# Reading a minibinder's interface with an acyl-CoA thioesterase

The starting design is an 80-residue minibinder modelled with its second and third helices against an acyl-CoA thioesterase from Silvanigrella. All structures and binding effects described here come from computer prediction, not from experiments.

Target sequence: MDLNSEWLFIENFKLRWSDIDVYGHLTSSRYIDISIESRSLYLNDELLYFNKLQLITKSLNLDFKKSIYYHDPIILKLKLLSISNASFELLTAFYVNDFLHAEVITKLVVFDKEQNRIIKVPEMIKNKLQLKNSNL

Starting design: GIEKIKELIKKLKVNGRPISVIIRALEKVVRYMEKGAAKETKFDLQLSLQNMKKFLKDNPDDENKKTLEELIKEVEKELQ

This is the structural model for those sequences.
Amino acid sequence: MDLNSEWLFIENFKLRWSDIDVYGHLTSSRYIDISIESRSLYLNDELLYFNKLQLITKSLNLDFKKSIYYHDPIILKLKLLSISNASFELLTAFYVNDFLHAEVITKLVVFDKEQNRIIKVPEMIKNKLQLKNSNL
Amino acid sequence: GIEKIKELIKKLKVNGRPISVIIRALEKVVRYMEKGAAKETKFDLQLSLQNMKKFLKDNPDDENKKTLEELIKEVEKELQ
């Protein structure tokens, strides 16, 4: 059973020319940068900055299924894969025309700048990651 | 409403990291409001309100004071 099957956000993304390699494809390293940007859009610096918190990447997995080209209409989708007191895992999925082209899975821990140590995932972050739309 | 919040965001002068964080957060709230995402909208509105108030308390003479006070008022209306 999925722990969380709902997408946390779905957004259009437009590549820059600098994101493209000489062969016309989205450069492999940019998938990582874009995945960081996508989670910042959802969790945003607001939660982290005003509470003196920092997200630290513990591990990262990239799965490249199909190339992405400059003019491809990209949809980024963000999902919570797992969450515990110690860490959480996020998926950034890269879609082009409803087909999955790449997945980036990131395992994250929370660093408290005031205590200068890794802490349990704060409730405010858990709450943000587990928001559910109950409008239907 | 949304249009007033969007107008006020444009008036904010980026003079440091706290203002840029506030702008990004408010732009995200606007996107949730446009999508009709009620739970995300309420959560992010409450957070933005708290952080703008904290910023003004810590920085009472900031050049963005008037614009932030207007934003606080508009966000409070949306939470009512």
């Amino acid at each position: 059973m999925d722990l969380n099957s709902e997408w946390l956000f779905i957004e259009n993304f437009k590549l820059r020319w600098s994101d493209i390699d000489v062969y016309g494809h989205l450069t492999s390293s940019r998938y990582i940068d874009i995945s960081i940007e996508s989670r910042s859009l959802y969790l945003n610096d607001e939660l982290l900055y005003f509470n003196k918190l920092q997200l630290i990447t513990k591990s990262l997995n990239l799965d490249f299924k199909k190339s992405i080209y400059y003019h491809d209409p990209i949809i980024l989708k963000l999902k919570l894969l797992s969450i515990s007191n110690a860490s959480f895992e996020l998926l950034t999925a890269f879609y082009v025309n409803d087909f999955l082209h790449a997945e980036v899975i990131t395992k994250l821990v929370v660093f408290d700048k005031e205590q200068n140590r890794i802490i349990k995932v704060p409730e405010m972050i858990k709450n943000k990651l587990q928001l559910k739309n109950s409008n239907l | 409403g949304i249009e007033k919040i969007k107008e006020l965001i444009k008036k904010l002068k980026v003079n440091g990291r706290p203002i840029s964080v506030i702008i990004r957060a408010l732009e995200k709230v606007v996107r949730y409001m446009e999508k009709g995402a009620a739970k995300e909208t309420k959560f992010d509105l409450q957070l933005s309100l708290q952080n703008m108030k904290k910023f003004l308390k810590d920085n009472p003479d900031d050049e963005n004071k008037k614009t932030l006070e207007e934003l606080i008022k508009e966000v409070e209306k949306e939470l009512q």

On the binder's helix 2, Arg17, Pro18, Val21 and Ile22 gather around the target's Tyr49 and Phe50, while Arg31 and Lys35 pair with the target's Glu11. On helix 3, Phe43 rests against the target's Leu47, Lys128 and Leu131, and Asp44 forms a salt bridge with that lysine.

Every edit is made in the binder. Each variant is compared with the parent sequence, meaning the best design up to that point.

## Helix 2 and the near end of helix 3

Q: What happens with lysine in place of Tyr32, on helix 2?

A: Predicted affinity falls. The tyrosine only grazes the target's Tyr42 and Lys128, yet with lysine the binder has no reliable placement. A positive charge near the target's Lys128 may be unwelcome, or the ring may matter more than its light contact suggests.

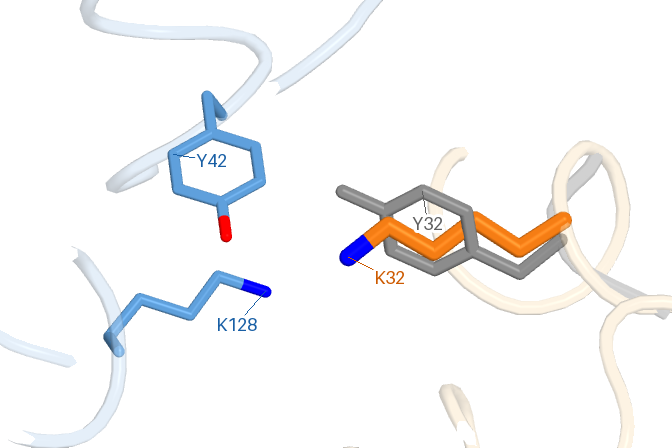
Lysine in place of Tyr32, laid onto the parent's pose near the target's Tyr42 and Lys128, with the old side chain gray, the new one orange and target residues blue. These views use one predicted model apiece and draw its polar contacts as dashes; some don't hold up in repeat predictions, and the text doesn't count them.

Q: How does a variant fare with leucine in place of Ala25, on helix 2, and lysine in place of Glu40, on helix 3?

A: It comes out about level in the prediction, and the parent sequence stays. Leucine lies against the target's Glu46 as alanine does, and position 40 trades a faint touch on the target's Leu131 for one on Asn133. The binder shifts, and its Lys28 exchanges hydrogen bonds to the target's backbone for a salt bridge with Glu46. Gains and losses seem to cancel.

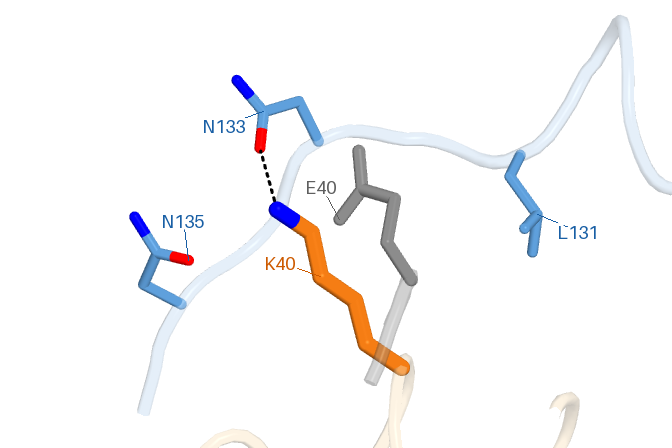
Lysine in place of Glu40, with the target's Leu131, Asn133 and Asn135.

Q: What about lysine in place of Ile22, on helix 2?

A: Predicted affinity falls sharply, and no dependable pose emerges. Isoleucine packs against the target's Phe50, and a flexible, charged side chain is probably a poor substitute in that nonpolar contact.

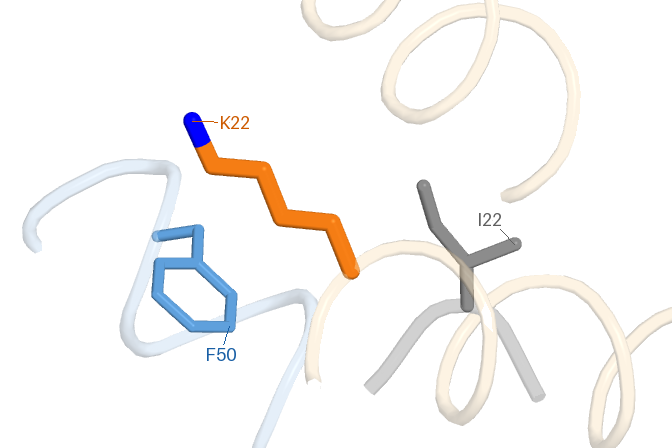
Lysine in place of Ile22, beside the target's Phe50.

## The face of helix 3

Q: What is the effect of tyrosine in place of the binder's Leu47?

A: Predicted affinity rises, and this variant becomes the parent sequence. Leucine contacts the target's Glu46 and Leu47; tyrosine keeps the target's Leu47 and reaches Met124. The binder's Phe43 also gains the target's Asn127. The larger ring plausibly covers enough nonpolar surface to outweigh the hydrogen bonds that the binder's Ser48 and Asn51 lose with the target's Glu46.

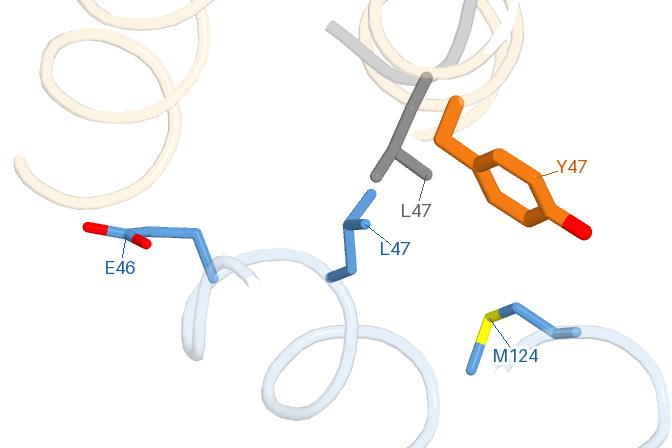
Tyrosine in place of the binder's Leu47, with the target's Glu46, Leu47 and Met124.

Q: And tyrosine in place of Asp44?

A: This variant comes out far behind in the prediction. Aspartate forms a salt bridge with the target's Lys128, which neutral, bulky tyrosine cannot do. The binder's placement becomes uncertain, so lost charge and added bulk are both possible causes.

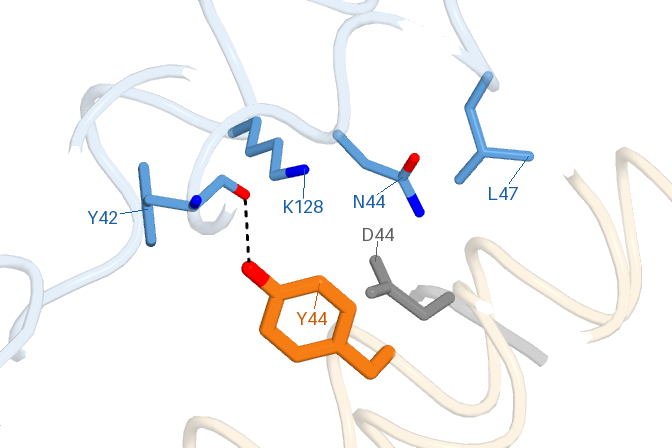
Tyrosine in place of Asp44, among the target's Tyr42, Asn44, Leu47 and Lys128.

Q: What follows from methionine in place of both Lys39 and Asn51?

A: Predicted affinity falls steeply, with no trustworthy pose. In the parent sequence, Lys39 leans on the target's Leu131 and Asn51 on its Phe50. Methionine might seem suited to such nonpolar neighbours, but it removes a polar group at each site. The loss cannot be assigned to either edit.

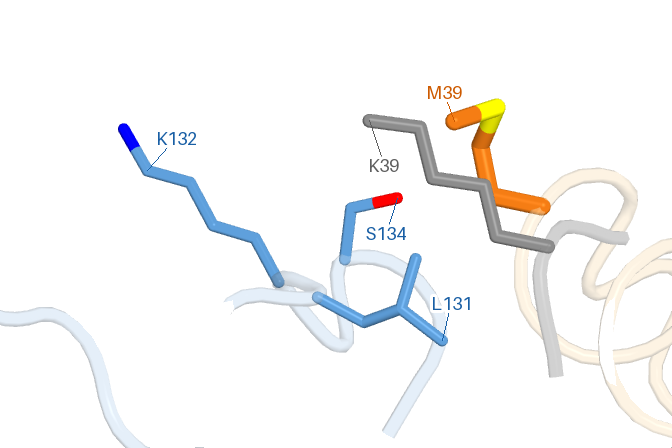
Methionine in place of Lys39, near the target's Leu131, Lys132 and Ser134.

Q: How about glutamate in place of Asp44 together with tryptophan in place of Asn51?

A: The pair comes out behind in the prediction, and the model cannot settle on a pose. Glutamate keeps the charge that pairs with the target's Lys128 but carries it farther out, while tryptophan puts a large ring where asparagine meets the target's Phe50. Either could disturb the fit.

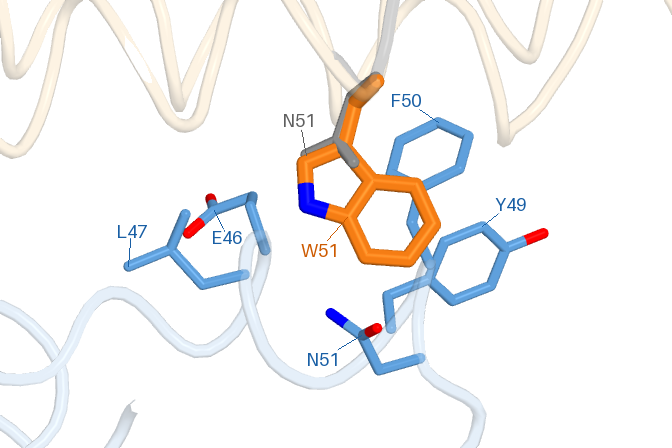
Tryptophan in place of the binder's Asn51, laid onto the parent's pose near the target's Glu46, Leu47, Tyr49 and Phe50.

## The ends of helix 2 and their neighbours

Q: What does glycine in place of Pro18 do?

A: Predicted affinity falls, and the pose is no longer well defined. Proline's ring sits against the target's Phe50. Glycine has no side chain to offer and loosens the backbone, both of which could contribute.

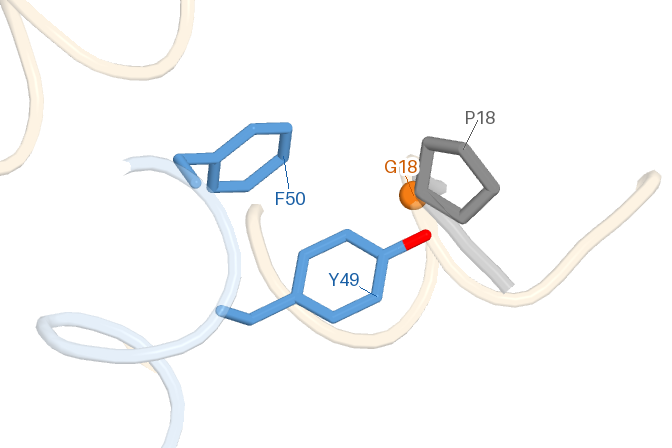
Glycine in place of Pro18, next to the target's Tyr49 and Phe50.

Q: What results from phenylalanine in place of Tyr32 and leucine in place of Ala37, in the loop after helix 2?

A: The variant comes out far ahead in the prediction, and both edits enter the parent sequence. Tyrosine merely brushes the target's Leu41, Tyr42 and Lys128, whereas phenylalanine packs against Phe9, Leu41 and Tyr42. Leucine also reaches the target's Phe9, where alanine has no lasting contact. The binder's Ala25 and Lys28 gain hydrogen bonds to the target's Asn44 and Ser40, respectively, though Lys35 loses its salt bridge. The new hydrophobic cluster likely drives the gain, but the edits share the credit.

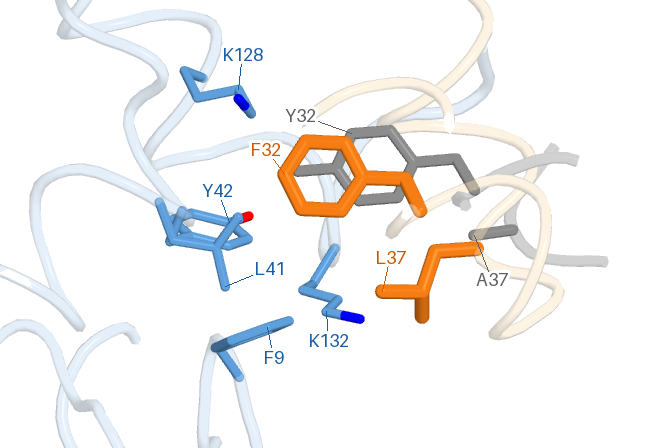
Phenylalanine in place of Tyr32 and leucine in place of Ala37, with the target's Phe9, Leu41 and Tyr42.

Q: What happens with glycine in place of Leu37 and alanine in place of Tyr47, on helix 3?

A: Predicted affinity falls. Glycine gives up the target's Phe9, and alanine keeps the target's Leu47 but no longer reaches Met124. The binder's Lys35 regains its salt bridge with the target's Glu11, while Glu40 loses one with Lys132. Reduced nonpolar coverage is the likely cost, though each edit's share is unknown.

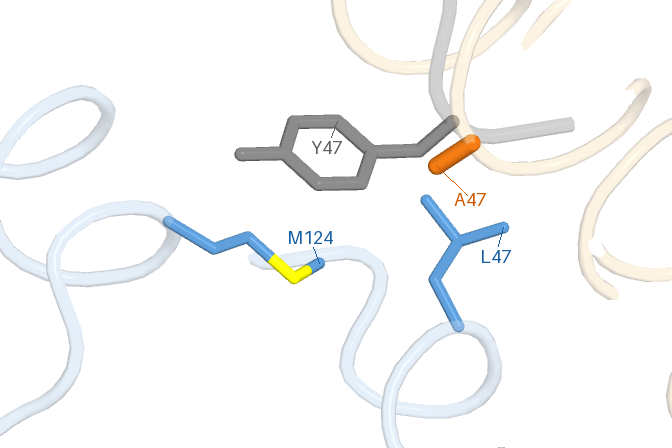
Alanine in place of Tyr47, with the target's Leu47 and Met124.

## Along the face of helix 2

Q: How does glutamate in place of Arg17 fare alongside leucine in place of Ala25?

A: This variant lands far behind in the prediction, without a credible pose. Arginine lies against the target's Tyr49, and glutamate both shortens that side chain and reverses its charge. Alanine now sits against the target's Leu47, with a backbone hydrogen bond to Asn44, so leucine may crowd it. Yet an earlier variant with leucine here comes out level, so the cause could be the glutamate or the changed setting.

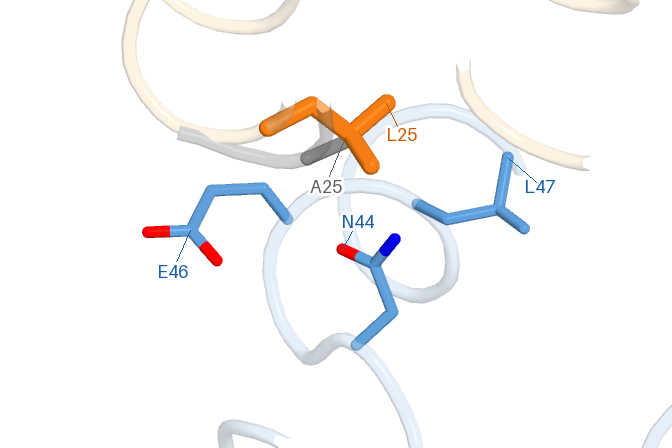
Leucine in place of Ala25, near the target's Asn44, Glu46 and Leu47.

Q: What comes of serine in place of Lys28?

A: Predicted affinity falls a long way. Lysine hydrogen-bonds to the target's Ser40, packs along Leu41 and Asn44, and forms a salt bridge with Asp45. Serine only skims Leu41 and Asn44, and the binder's Arg31 also loses its salt bridge with the target's Glu11. The position seems to need lysine's reach and charge.

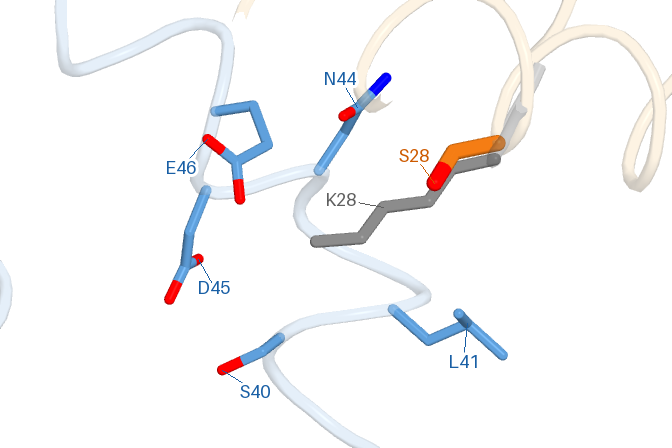
Serine in place of Lys28, with the target's Ser40, Leu41, Asn44 and Asp45.

## Both helices around the target's Leu41 to Phe50

Q: What does glutamate in place of Asp44 do on its own?

A: It puts the variant far behind in the prediction, with no convincing placement. In this parent sequence, aspartate hydrogen-bonds to the target's Asn44, packs against Leu47 and pairs with Lys128. Glutamate has the same charge and just one more carbon, so this result, like the one for tyrosine, suggests that size matters here.

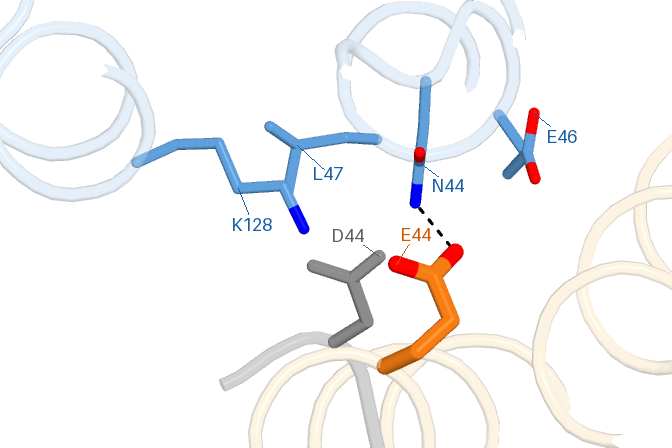
Glutamate in place of Asp44, among the target's Asn44, Glu46, Leu47 and Lys128.

Q: And isoleucine in place of Asn51?

A: Predicted affinity falls markedly. Asparagine rests on the target's Phe50 and hydrogen-bonds to the backbone of its Leu47. Isoleucine packs against the target's Glu46, Leu47 and Phe50 but cannot make that bond, and the binder's Ala25 loses its hold on the target's Asn44 and Leu47. Added packing apparently does not replace a small polar group, which also fits the methionine and tryptophan variants.

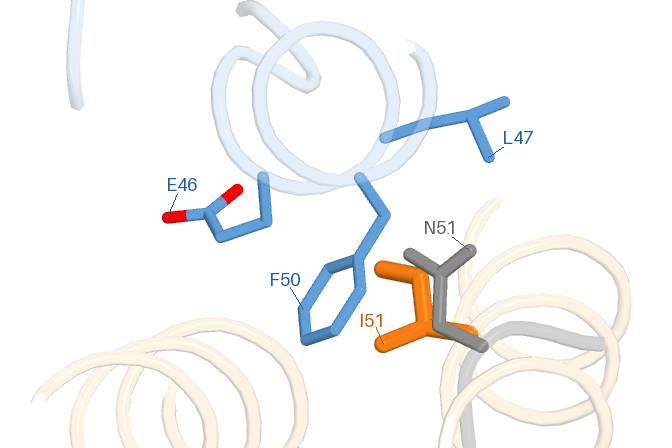
Isoleucine in place of Asn51, against the target's Glu46, Leu47 and Phe50.

Q: What about isoleucine in place of Ala25 with histidine in place of Lys28?

A: The prediction leaves this variant far behind and its pose unresolved. Isoleucine adds bulk where alanine nestles by the target's Asn44 and Leu47. Histidine, shorter than lysine and mostly neutral, is unlikely to maintain the bonds to the target's Ser40 and Asp45. The serine result makes losing lysine a plausible cause, but isoleucine may contribute.

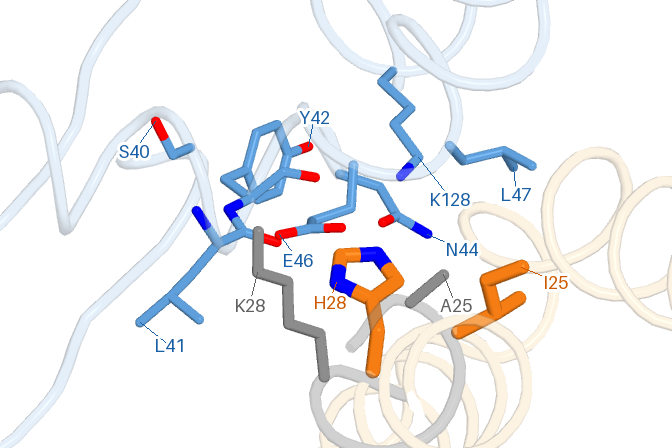
Histidine in place of Lys28 and isoleucine in place of Ala25, with the target's Ser40, Leu41, Asn44 and Leu47.

Q: What is the result of tryptophan in place of Phe32 and asparagine in place of Ser48?

A: Predicted affinity falls. Tryptophan keeps the target's Leu41 and Tyr42 but loses Phe9, as do the binder's Lys35 and Leu37. Asparagine packs against the target's Leu47, which serine hardly reaches. The larger ring may disrupt the cluster around Phe9, although neither edit is tested alone.

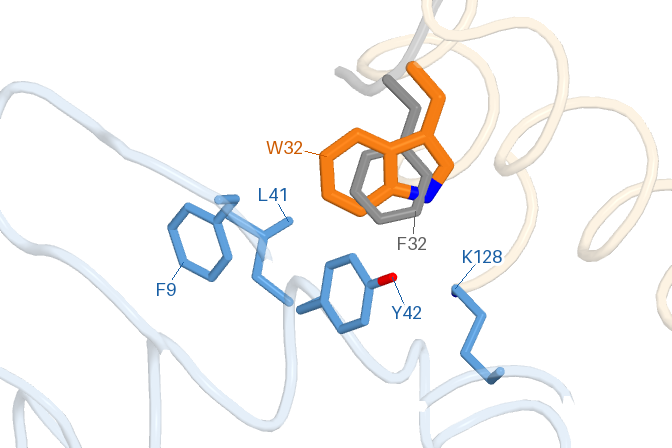
Tryptophan in place of Phe32, with the target's Phe9, Leu41, Tyr42 and Lys128.

## What this target wants

The best design carries phenylalanine in place of Tyr32, leucine in place of Ala37 and tyrosine in place of Leu47. It comes out far ahead of the start in the prediction, with a confidently modelled interface.

Final design: GIEKIKELIKKLKVNGRPISVIIRALEKVVRFMEKGLAKETKFDLQYSLQNMKKFLKDNPDDENKKTLEELIKEVEKELQ

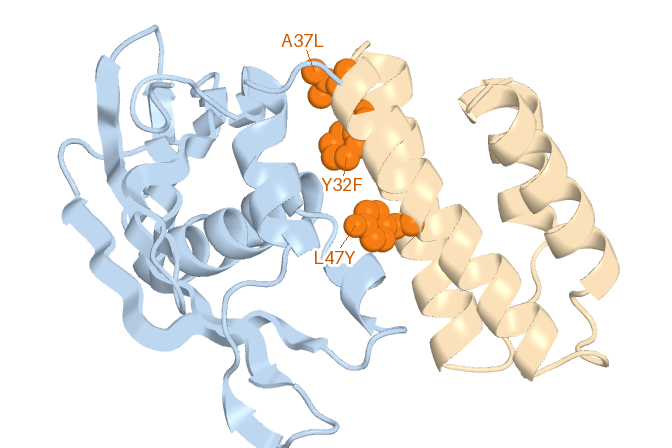
The whole final complex, with the target pale blue, the binder pale orange and the side chains that differ from the start as orange spheres.

The predictions favor covering the target's nonpolar patches with well-fitted side chains. The binder's Pro18 and Ile22 meet the target's Phe50, while Phe32 and Leu37 together engage its Phe9. The binder's aromatic Phe43 and Tyr47 span the target's Leu47, Met124 and Leu131.

Between these patches, the predictions favor specific polar residues on the binder: a long, positive Lys28 for the target's Ser40 and Asp45, a short, negative Asp44 for its Asn44 and Lys128, and Asn51 for the backbone of its Leu47.

They argue against lysine at binder positions 22 or 32, glycine at 18, shortening 28, enlarging 44 and making 51 hydrophobic. Paired edits suggest, less firmly, avoiding tryptophan at 32 and keeping 25 small in the final setting.